Study notes: what makes a small protein bind a gamma-glutamylcyclotransferase family protein

The target is a gamma-glutamylcyclotransferase family protein from Bacillaceae, and the sequence used here may be only one domain of it. The binder is a minibinder of 90 residues. All the structures and all the verdicts on binding below are computed, not measured, so whether any of these designs really binds is unknown.

Target sequence: MKNTFKVFVYGTLLVDESNHHVAKPYLHSVEPGIVKGFLYTVGPYPALLADPNGMEIKGEWFTVDAVGLKRMDELEGYHENRDQNYYERIIINDCYSNAEGFVYVFKEEQVAGLDLIECGSWRDYRNNK

Starting binder sequence: MPEELLVELKGKTENSRVEIEVYRFEENGETKYRLKVFDEEAGVDIEADLSKEEFGQQLIDLHILVNTNKALTKAQKRRLFSLIGEFFGH

Structure prediction before any mutation:
Amino acid sequence: MKNTFKVFVYGTLLVDESNHHVAKPYLHSVEPGIVKGFLYTVGPYPALLADPNGMEIKGEWFTVDAVGLKRMDELEGYHENRDQNYYERIIINDCYSNAEGFVYVFKEEQVAGLDLIECGSWRDYRNNK
Amino acid sequence: MPEELLVELKGKTENSRVEIEVYRFEENGETKYRLKVFDEEAGVDIEADLSKEEFGQQLIDLHILVNTNKALTKAQKRRLFSLIGEFFGH
């Protein structure tokens, strides 16, 4: 029971997005989800600035095993013993369900000057931009 | 082994010049990266040969430098972010 982890994804790892295949071998389940923050784009991929007073950000809760979590950490440039990571991994709660798990986020200095995704959805942004 | 140029960005304003080059090469069976960064306004002029792990650690600083740089176009920044996306960023 405690050998699985929930991870909220909101970008290119989403089901049917360009990099979903990276997560798929480790994926036990997928559920839609919503978290609070501000979603930015660097161009090829997005980044979340988590903020409980922010906007509703649409994504998916992935349930993965420990190997899957390690693979996702490597993909996002996160290591628990490093002082600086490209994405940081934090705990976040879904806005509406009882889901709680990990999410990969940028820090404020990393989003400076980036364009905000006002609709709160990477998939919708890509399809309408 | 000859090095492979992964990205080359050159930008200029009236008061600043920026040049960024990233290469990949093999050394003793290990994949390594050469990072060259010149930013006249920031006073940055570095060249370093980096392991894959060391290069990954440099991507944070490179992201910040490039993202706020006025001498580079959005298209040039996107090319670097696409390279970073081959390592991280999904």

The site on the target is a patch built mostly from loops. Val42, Gly43, Pro44 and Tyr45 form one edge, and Gln84, Asn85 and Tyr86 lie in another loop. A helix carrying Glu109 and Gln110 runs into the loop from Ala112 to Asp115, and Thr12, Leu13, Asn19, Leu75 and Glu76 make a further corner. In the starting model, the binder lays two helices and its C-terminal tail across this patch. Each trial changes the best design so far, called the parent.

Indicate whether Q57H+F81Q is predicted to raise, lower or preserve binding to the target. Gln57, on the binder's first helix, only grazes the target's Arg82, while Phe81, on the second helix, rests against Val42. The prediction is that it lowers binding, so the parent stays. The model settles on no reliable placement for the variant, so its new contacts cannot be read. A likely reason is that polar glutamine is a poor partner for greasy Val42.

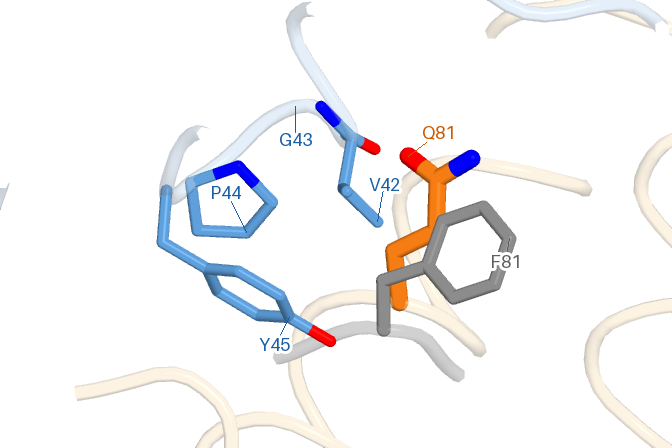
Close-up of F81Q, with the old side chain in gray, the new one in orange and the target's Val42, Gly43, Pro44 and Tyr45 in blue. Dashes in these pictures mark polar contacts in a single prediction; the discussion ignores those that don't recur across predictions.

Is predicted binding preserved in the F81L+F87R variant? Phe81 again sits on Val42, and Phe87, near the end of the second helix, just brushes the target's Leu75. No, it's reduced, and the parent is kept. The variant's pose is uncertain. Leucine is still greasy but lacks an aromatic ring, which may matter here, though F87R could equally be responsible.

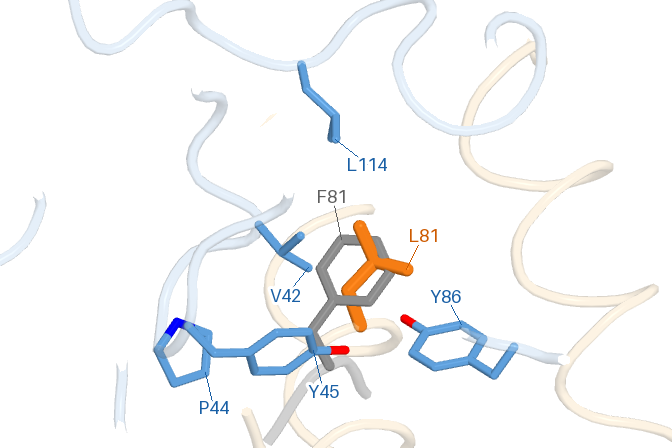
Close-up of F81L, with the target's Val42, Pro44, Tyr45, Tyr86 and Leu114 drawn.

Would N67Y+H90N be expected to help or hurt the interaction? Asn67, on the first helix, hydrogen-bonds through its side chain to the backbone of the target's Ala112 and lies against Leu114. His90, the binder's last residue, bonds to Thr12, Asn19 and Glu76 and nestles among Leu13, Asn19, Leu75 and Glu76. Hurt, and by a large margin in the prediction, so the parent remains. No dependable pose emerges. Tyrosine is much bulkier than asparagine and may not fit at 67, but the two mutations cannot be separated.

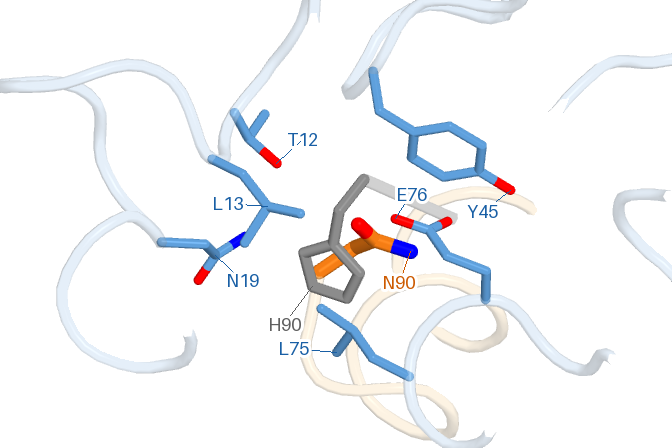
Close-up of H90N, with the variant laid onto the earlier design's pose and the target's Thr12, Leu13, Asn19, Tyr45, Leu75 and Glu76 drawn.

Is R78H+I84Q a predicted upgrade over the parent? Arg78, on the second helix, uses its side chain to hydrogen-bond to the backbone of the target's Gly43. Ile84, farther along that helix, rests on Tyr86. No, it's a steep downgrade, and the parent carries on. The variant's contacts are not resolved. Glutamine would put a polar group where a greasy side chain meets an aromatic ring, a plausible part of the loss.

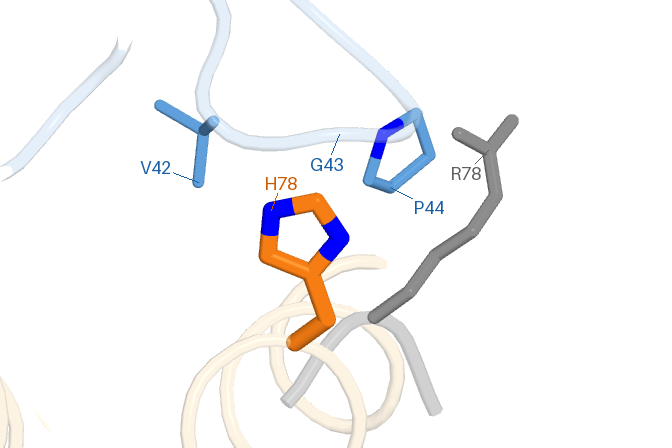
Close-up of R78H, with the target's Val42, Gly43 and Pro44 drawn.

Would the D61N+N67Q variant be predicted to bind the target weaker than the parent, or stronger? Asp61, on the first helix, merely grazes Gln84, and Asn67 makes the Ala112 backbone bond and Leu114 contact already described. Stronger, most likely, and this variant becomes the parent. Gln67 now bonds to the backbone of Gly113 and still touches Leu114. Nearby, Ile60 gains Gln110 but loses Tyr86, Thr68 gains Ala112, and His90 gives up a backbone bond with Thr12. Glutamine keeps asparagine's amide on a longer arm, which may suit this stretch of exposed backbone, although D61N may share the credit.

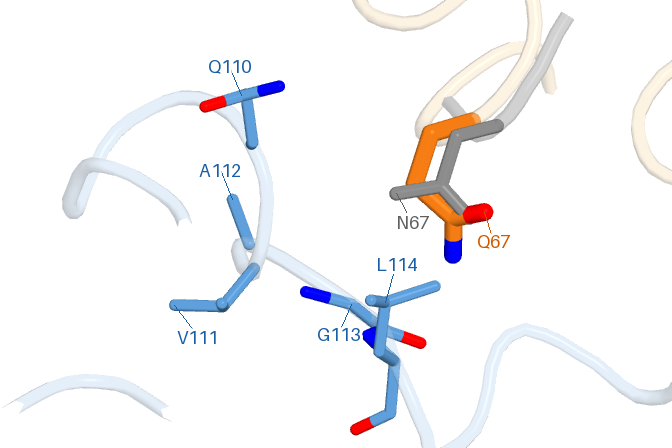
Close-up of N67Q, with the target's Gln110, Val111, Ala112, Gly113 and Leu114 drawn.

Indicate whether Q57E+L59F+R78K is predicted to raise, lower or preserve binding. Gln57 skims Arg82 and Gln84, Leu59 skims Tyr86, and Arg78 lies on Gly43 and Pro44. It lowers binding, and the parent is retained. Glu57 and Phe59 still only skim the surface, Lys78 has no lasting hold on the target, and Phe81 loses Pro44. Lysine keeps the positive charge but not arginine's broad, flat end group, so charge alone is probably not enough at 78.

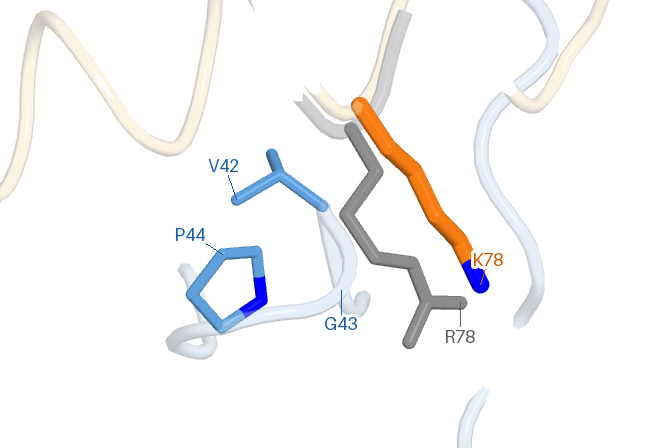
Close-up of R78K, with the target's Val42, Gly43 and Pro44 drawn.

Is predicted binding preserved in the H63G+I64L+F81Y variant? His63, on the first helix, hydrogen-bonds to Tyr86 and to the backbone of Gln110 and also touches Phe106. Ile64 leans on Glu109, and Phe81 covers Val42 and Pro44. No, it's strongly reduced, and the parent is unchanged. The pose cannot be trusted in detail. Glycine has no side chain to replace histidine's contacts, a likely contributor among three mutations.

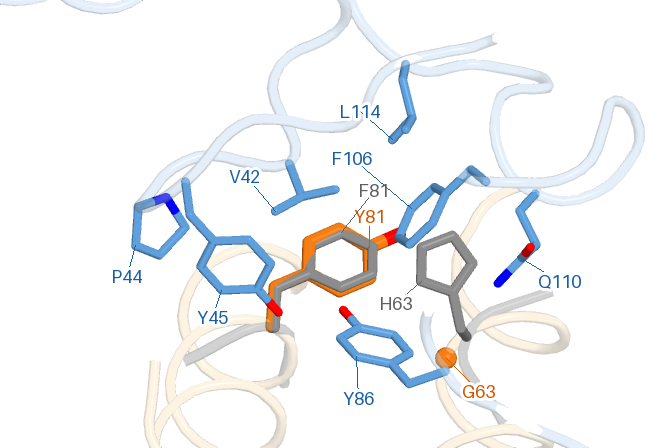
Close-up of F81Y and H63G, with the target's Val42, Pro44, Tyr45, Tyr86, Phe106, Gln110 and Leu114 drawn.

Would G56S+L59A be expected to help or hurt the interaction? Gly56, on the first helix, has no lasting contact with the target, and Leu59 just skims Tyr86. Help, according to the prediction, so this variant becomes the parent. Ala59 now rests on Tyr86, Ser56 still touches nothing steadily, Phe88 in the tail gains contact with Glu76 and Tyr87, and the backbone of Gly89 bonds to Thr12. The smaller alanine may allow a closer fit, but G56S is not ruled out as a cause.

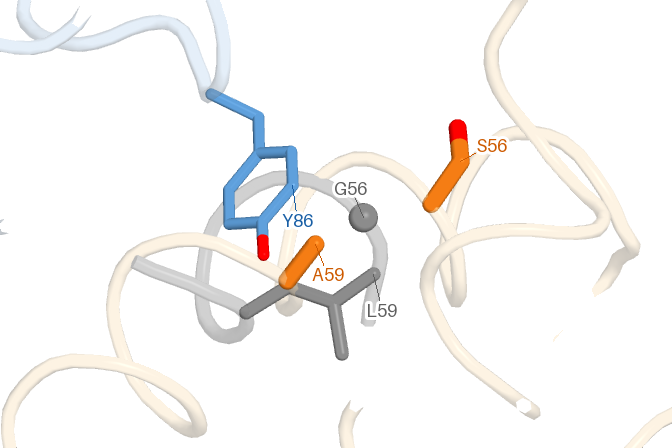
Close-up of L59A and G56S, with the target's Tyr86 drawn.

Is I60P+R78N a predicted upgrade over the parent? Ile60, in the first helix, touches Gln84, Tyr86 and Gln110, and Arg78 bonds to the backbone of Gly43 and lies on Gly43 and Pro44. No, it's a large downgrade, and the parent stands. Pro60 keeps Gln84 and Tyr86 but loses Gln110, while Asn78 only grazes its loop. Asn61 and His90 gain hydrogen bonds, to Gln84 and Asn19, without rescuing the prediction. Proline tends to disrupt helices, which may explain part of the loss.

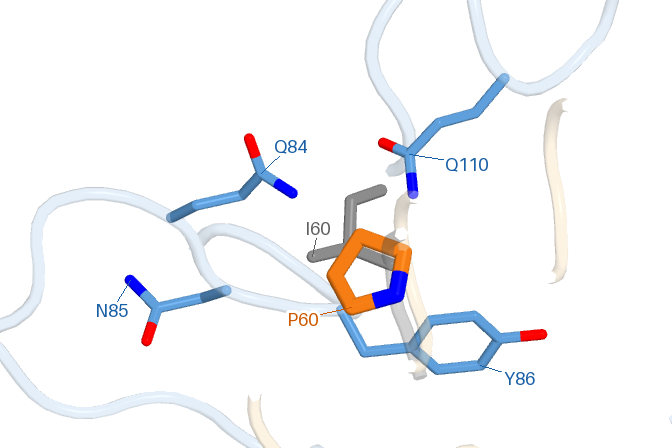
Close-up of I60P, with the target's Gln84, Asn85, Tyr86 and Gln110 drawn.

Would the N61L+H63F+K74R variant be predicted to bind weaker than the parent, or stronger? Asn61 grazes Gln84, His63 bonds to Tyr86 and the backbone of Gln110, and Lys74, on the second helix, forms a salt bridge with Asp115. Weaker by far, most likely, so the parent stays. Arg74 keeps the salt bridge and Leu61 still grazes Gln84. Phe63 touches the same three residues as histidine did but loses both hydrogen bonds, as a side chain with no polar group must. That is the clearest candidate for the cause.

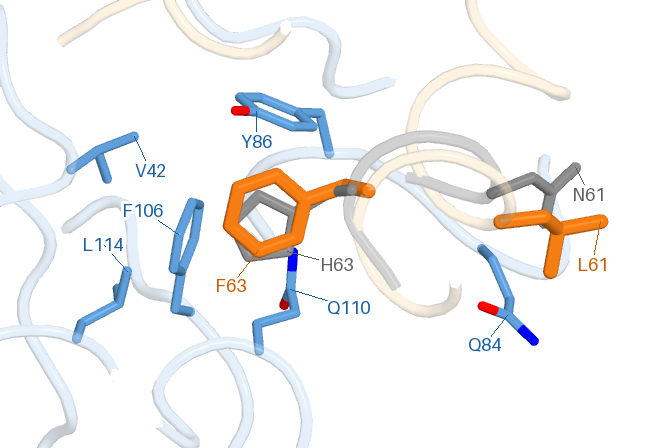
Close-up of H63F and N61L, with the target's Val42, Gln84, Tyr86, Phe106, Gln110 and Leu114 drawn.

Indicate whether I60P+G89A is predicted to raise, lower or preserve binding. Ile60 has the contacts just described, and Gly89, in the tail, bonds through its backbone to Thr12, Asn19, Leu75 and Glu76. It lowers binding, and the parent is kept. Pro60 swaps Gln110 for Asn85. Ala89 gains contact with Leu13 and Leu75 but loses the bond to Glu76, and Phe88 leaves Tyr87. Proline's poor fit in a helix is again a reasonable suspect, though G89A may contribute.

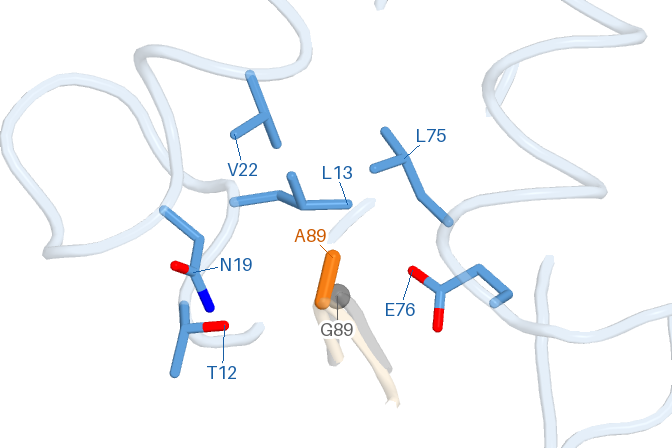
Close-up of G89A, with the target's Thr12, Leu13, Asn19, Val22, Leu75 and Glu76 drawn.

Is predicted binding preserved in the Q67Y+I84V+F88M variant? Gln67 now bonds to the backbone of Glu109 and touches Gln110, Ile84 rests on Tyr86, and Phe88 covers Glu76, Gly77, Tyr86 and Tyr87. No, it's greatly reduced, and the parent does not change. The variant's placement is unclear. Methionine is greasy but not aromatic, so it may be a weaker partner for the two tyrosines, yet any of the three mutations could be at fault.

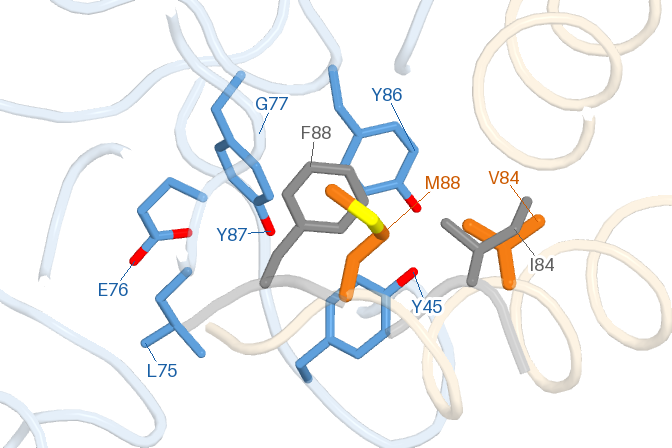
Close-up of F88M and I84V, with the target's Tyr45, Leu75, Glu76, Gly77, Tyr86 and Tyr87 drawn.

Would R78M+F88Y be expected to help or hurt the interaction? Arg78 holds the Gly43 backbone and lies on Pro44, and Phe88 covers the same four residues as before. Hurt, and badly, in the prediction, leaving the parent in place. Met78 still touches Gly43 but loses the hydrogen bond and Pro44. Tyr88 stays aromatic yet gives up Tyr87, and Gly89 loses its bond to Glu76. Methionine cannot supply arginine's hydrogen bond, a likely part of the cost.

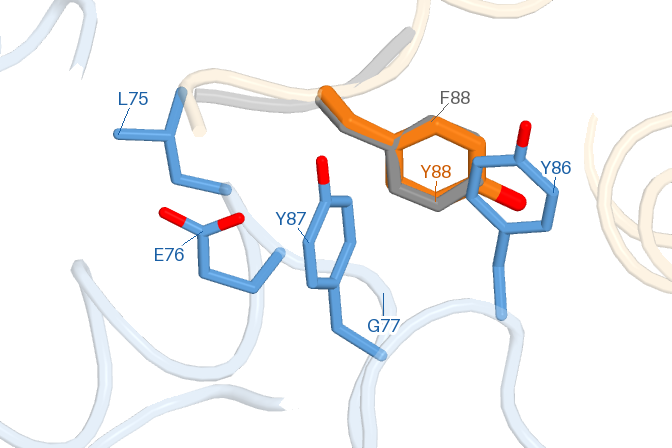
Close-up of F88Y, with the target's Leu75, Glu76, Gly77, Tyr86 and Tyr87 drawn.

Is R78S+I84Y+G89R a predicted upgrade over the parent? Arg78 grips the Gly43 loop, Ile84 rests on Tyr86, and Gly89 makes its run of backbone bonds. No, it's a marked downgrade, and the parent remains. Ser78 only grazes the loop, and Tyr84 leaves Tyr86 to brush Tyr45. Arg89 keeps its backbone bond with Leu75 but loses those to Thr12, Asn19 and Glu76, while His90 trades Thr12 and Tyr45 for Tyr10. Serine is probably too short to do arginine's job.

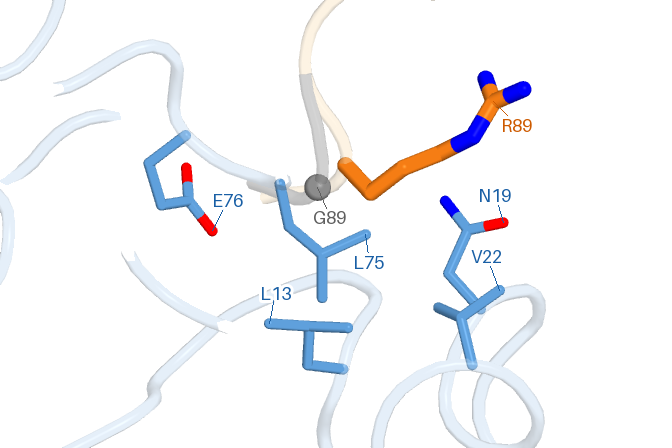
Close-up of G89R, with the target's Leu13, Asn19, Val22, Leu75 and Glu76 drawn.

Would the Q57F+R78W variant be predicted to bind weaker than the parent, or stronger? Gln57 now rests on Arg82, and Arg78 both bonds to the Gly43 backbone and covers Gly43 and Pro44. Weaker by a wide margin, most likely, and the parent is kept. Trp78 still covers Gly43 and Pro44 but makes no hydrogen bond, and Phe57 only grazes Arg82 and Gln84. Ile60 and His63 both lose Gln110. Bulk at 78 apparently does not make up for the missing bond.

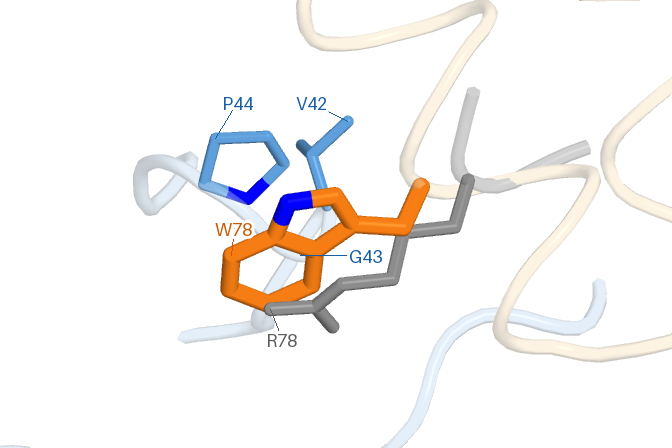
Close-up of R78W, with the target's Val42, Gly43 and Pro44 drawn.

Indicate whether D39S+A42T+I46E is predicted to raise, lower or preserve binding. These binder residues, in two strands and the loop between them, have no steady contact with the target. It raises binding, and the variant becomes the parent. The new side chains do not reach the target either, so the contacts do not explain the gain.

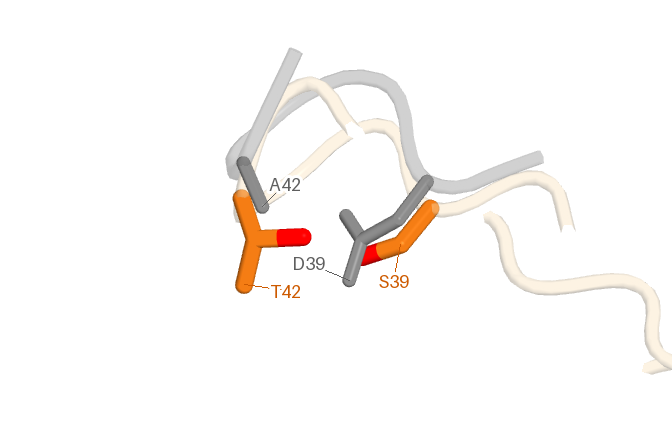
Close-up of D39S and A42T, with no target residue close enough to be drawn.

The overall best is therefore this D39S+A42T+I46E variant, which also carries D61N+N67Q and G56S+L59A. It is predicted to be far better than the starting design.

Final binder sequence: MPEELLVELKGKTENSRVEIEVYRFEENGETKYRLKVFSEETGVDEEADLSKEEFSQQAINLHILVQTNKALTKAQKRRLFSLIGEFFGH

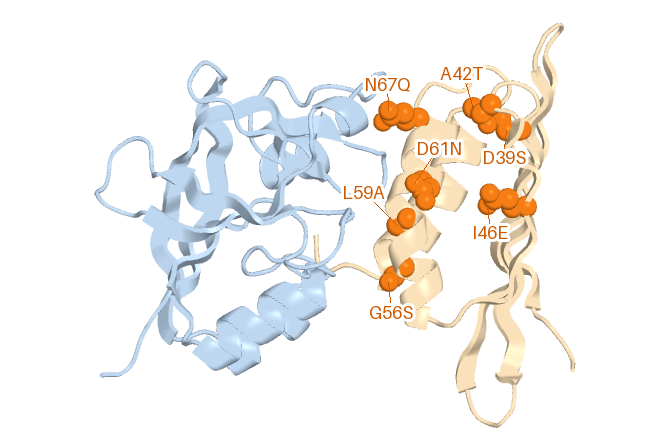
The whole final complex, with the target in pale blue, the binder in pale orange and the side chains that differ from the start as orange spheres.

What does this target want from a binder? The predictions favor arginine at 78, reaching the Gly43 backbone beside Pro44; histidine, lysine, asparagine, methionine, serine and tryptophan all appear in losing trials, always with company. They favor phenylalanine at 81 against Val42 and Pro44, and at 88 against Tyr86 and Tyr87, with isoleucine at 84 on Tyr86. At 63, histidine offers both ring contact and hydrogen bonds. At 67, a slim amide such as glutamine suits the backbone near Ala112, whereas tyrosine appears only in losing trials. Alanine at 59 fits beside Tyr86. A positive charge at 74 pairs with Asp115, and the tail does best with Gly89 and His90 unchanged. The things to avoid are proline at 60, polar replacements at 81 or 84, and side chains at 63 or 78 that cannot hydrogen-bond. Because every trial combines mutations, these are leanings rather than proofs, and the gain from residues far from the target shows that contacts are not the whole story.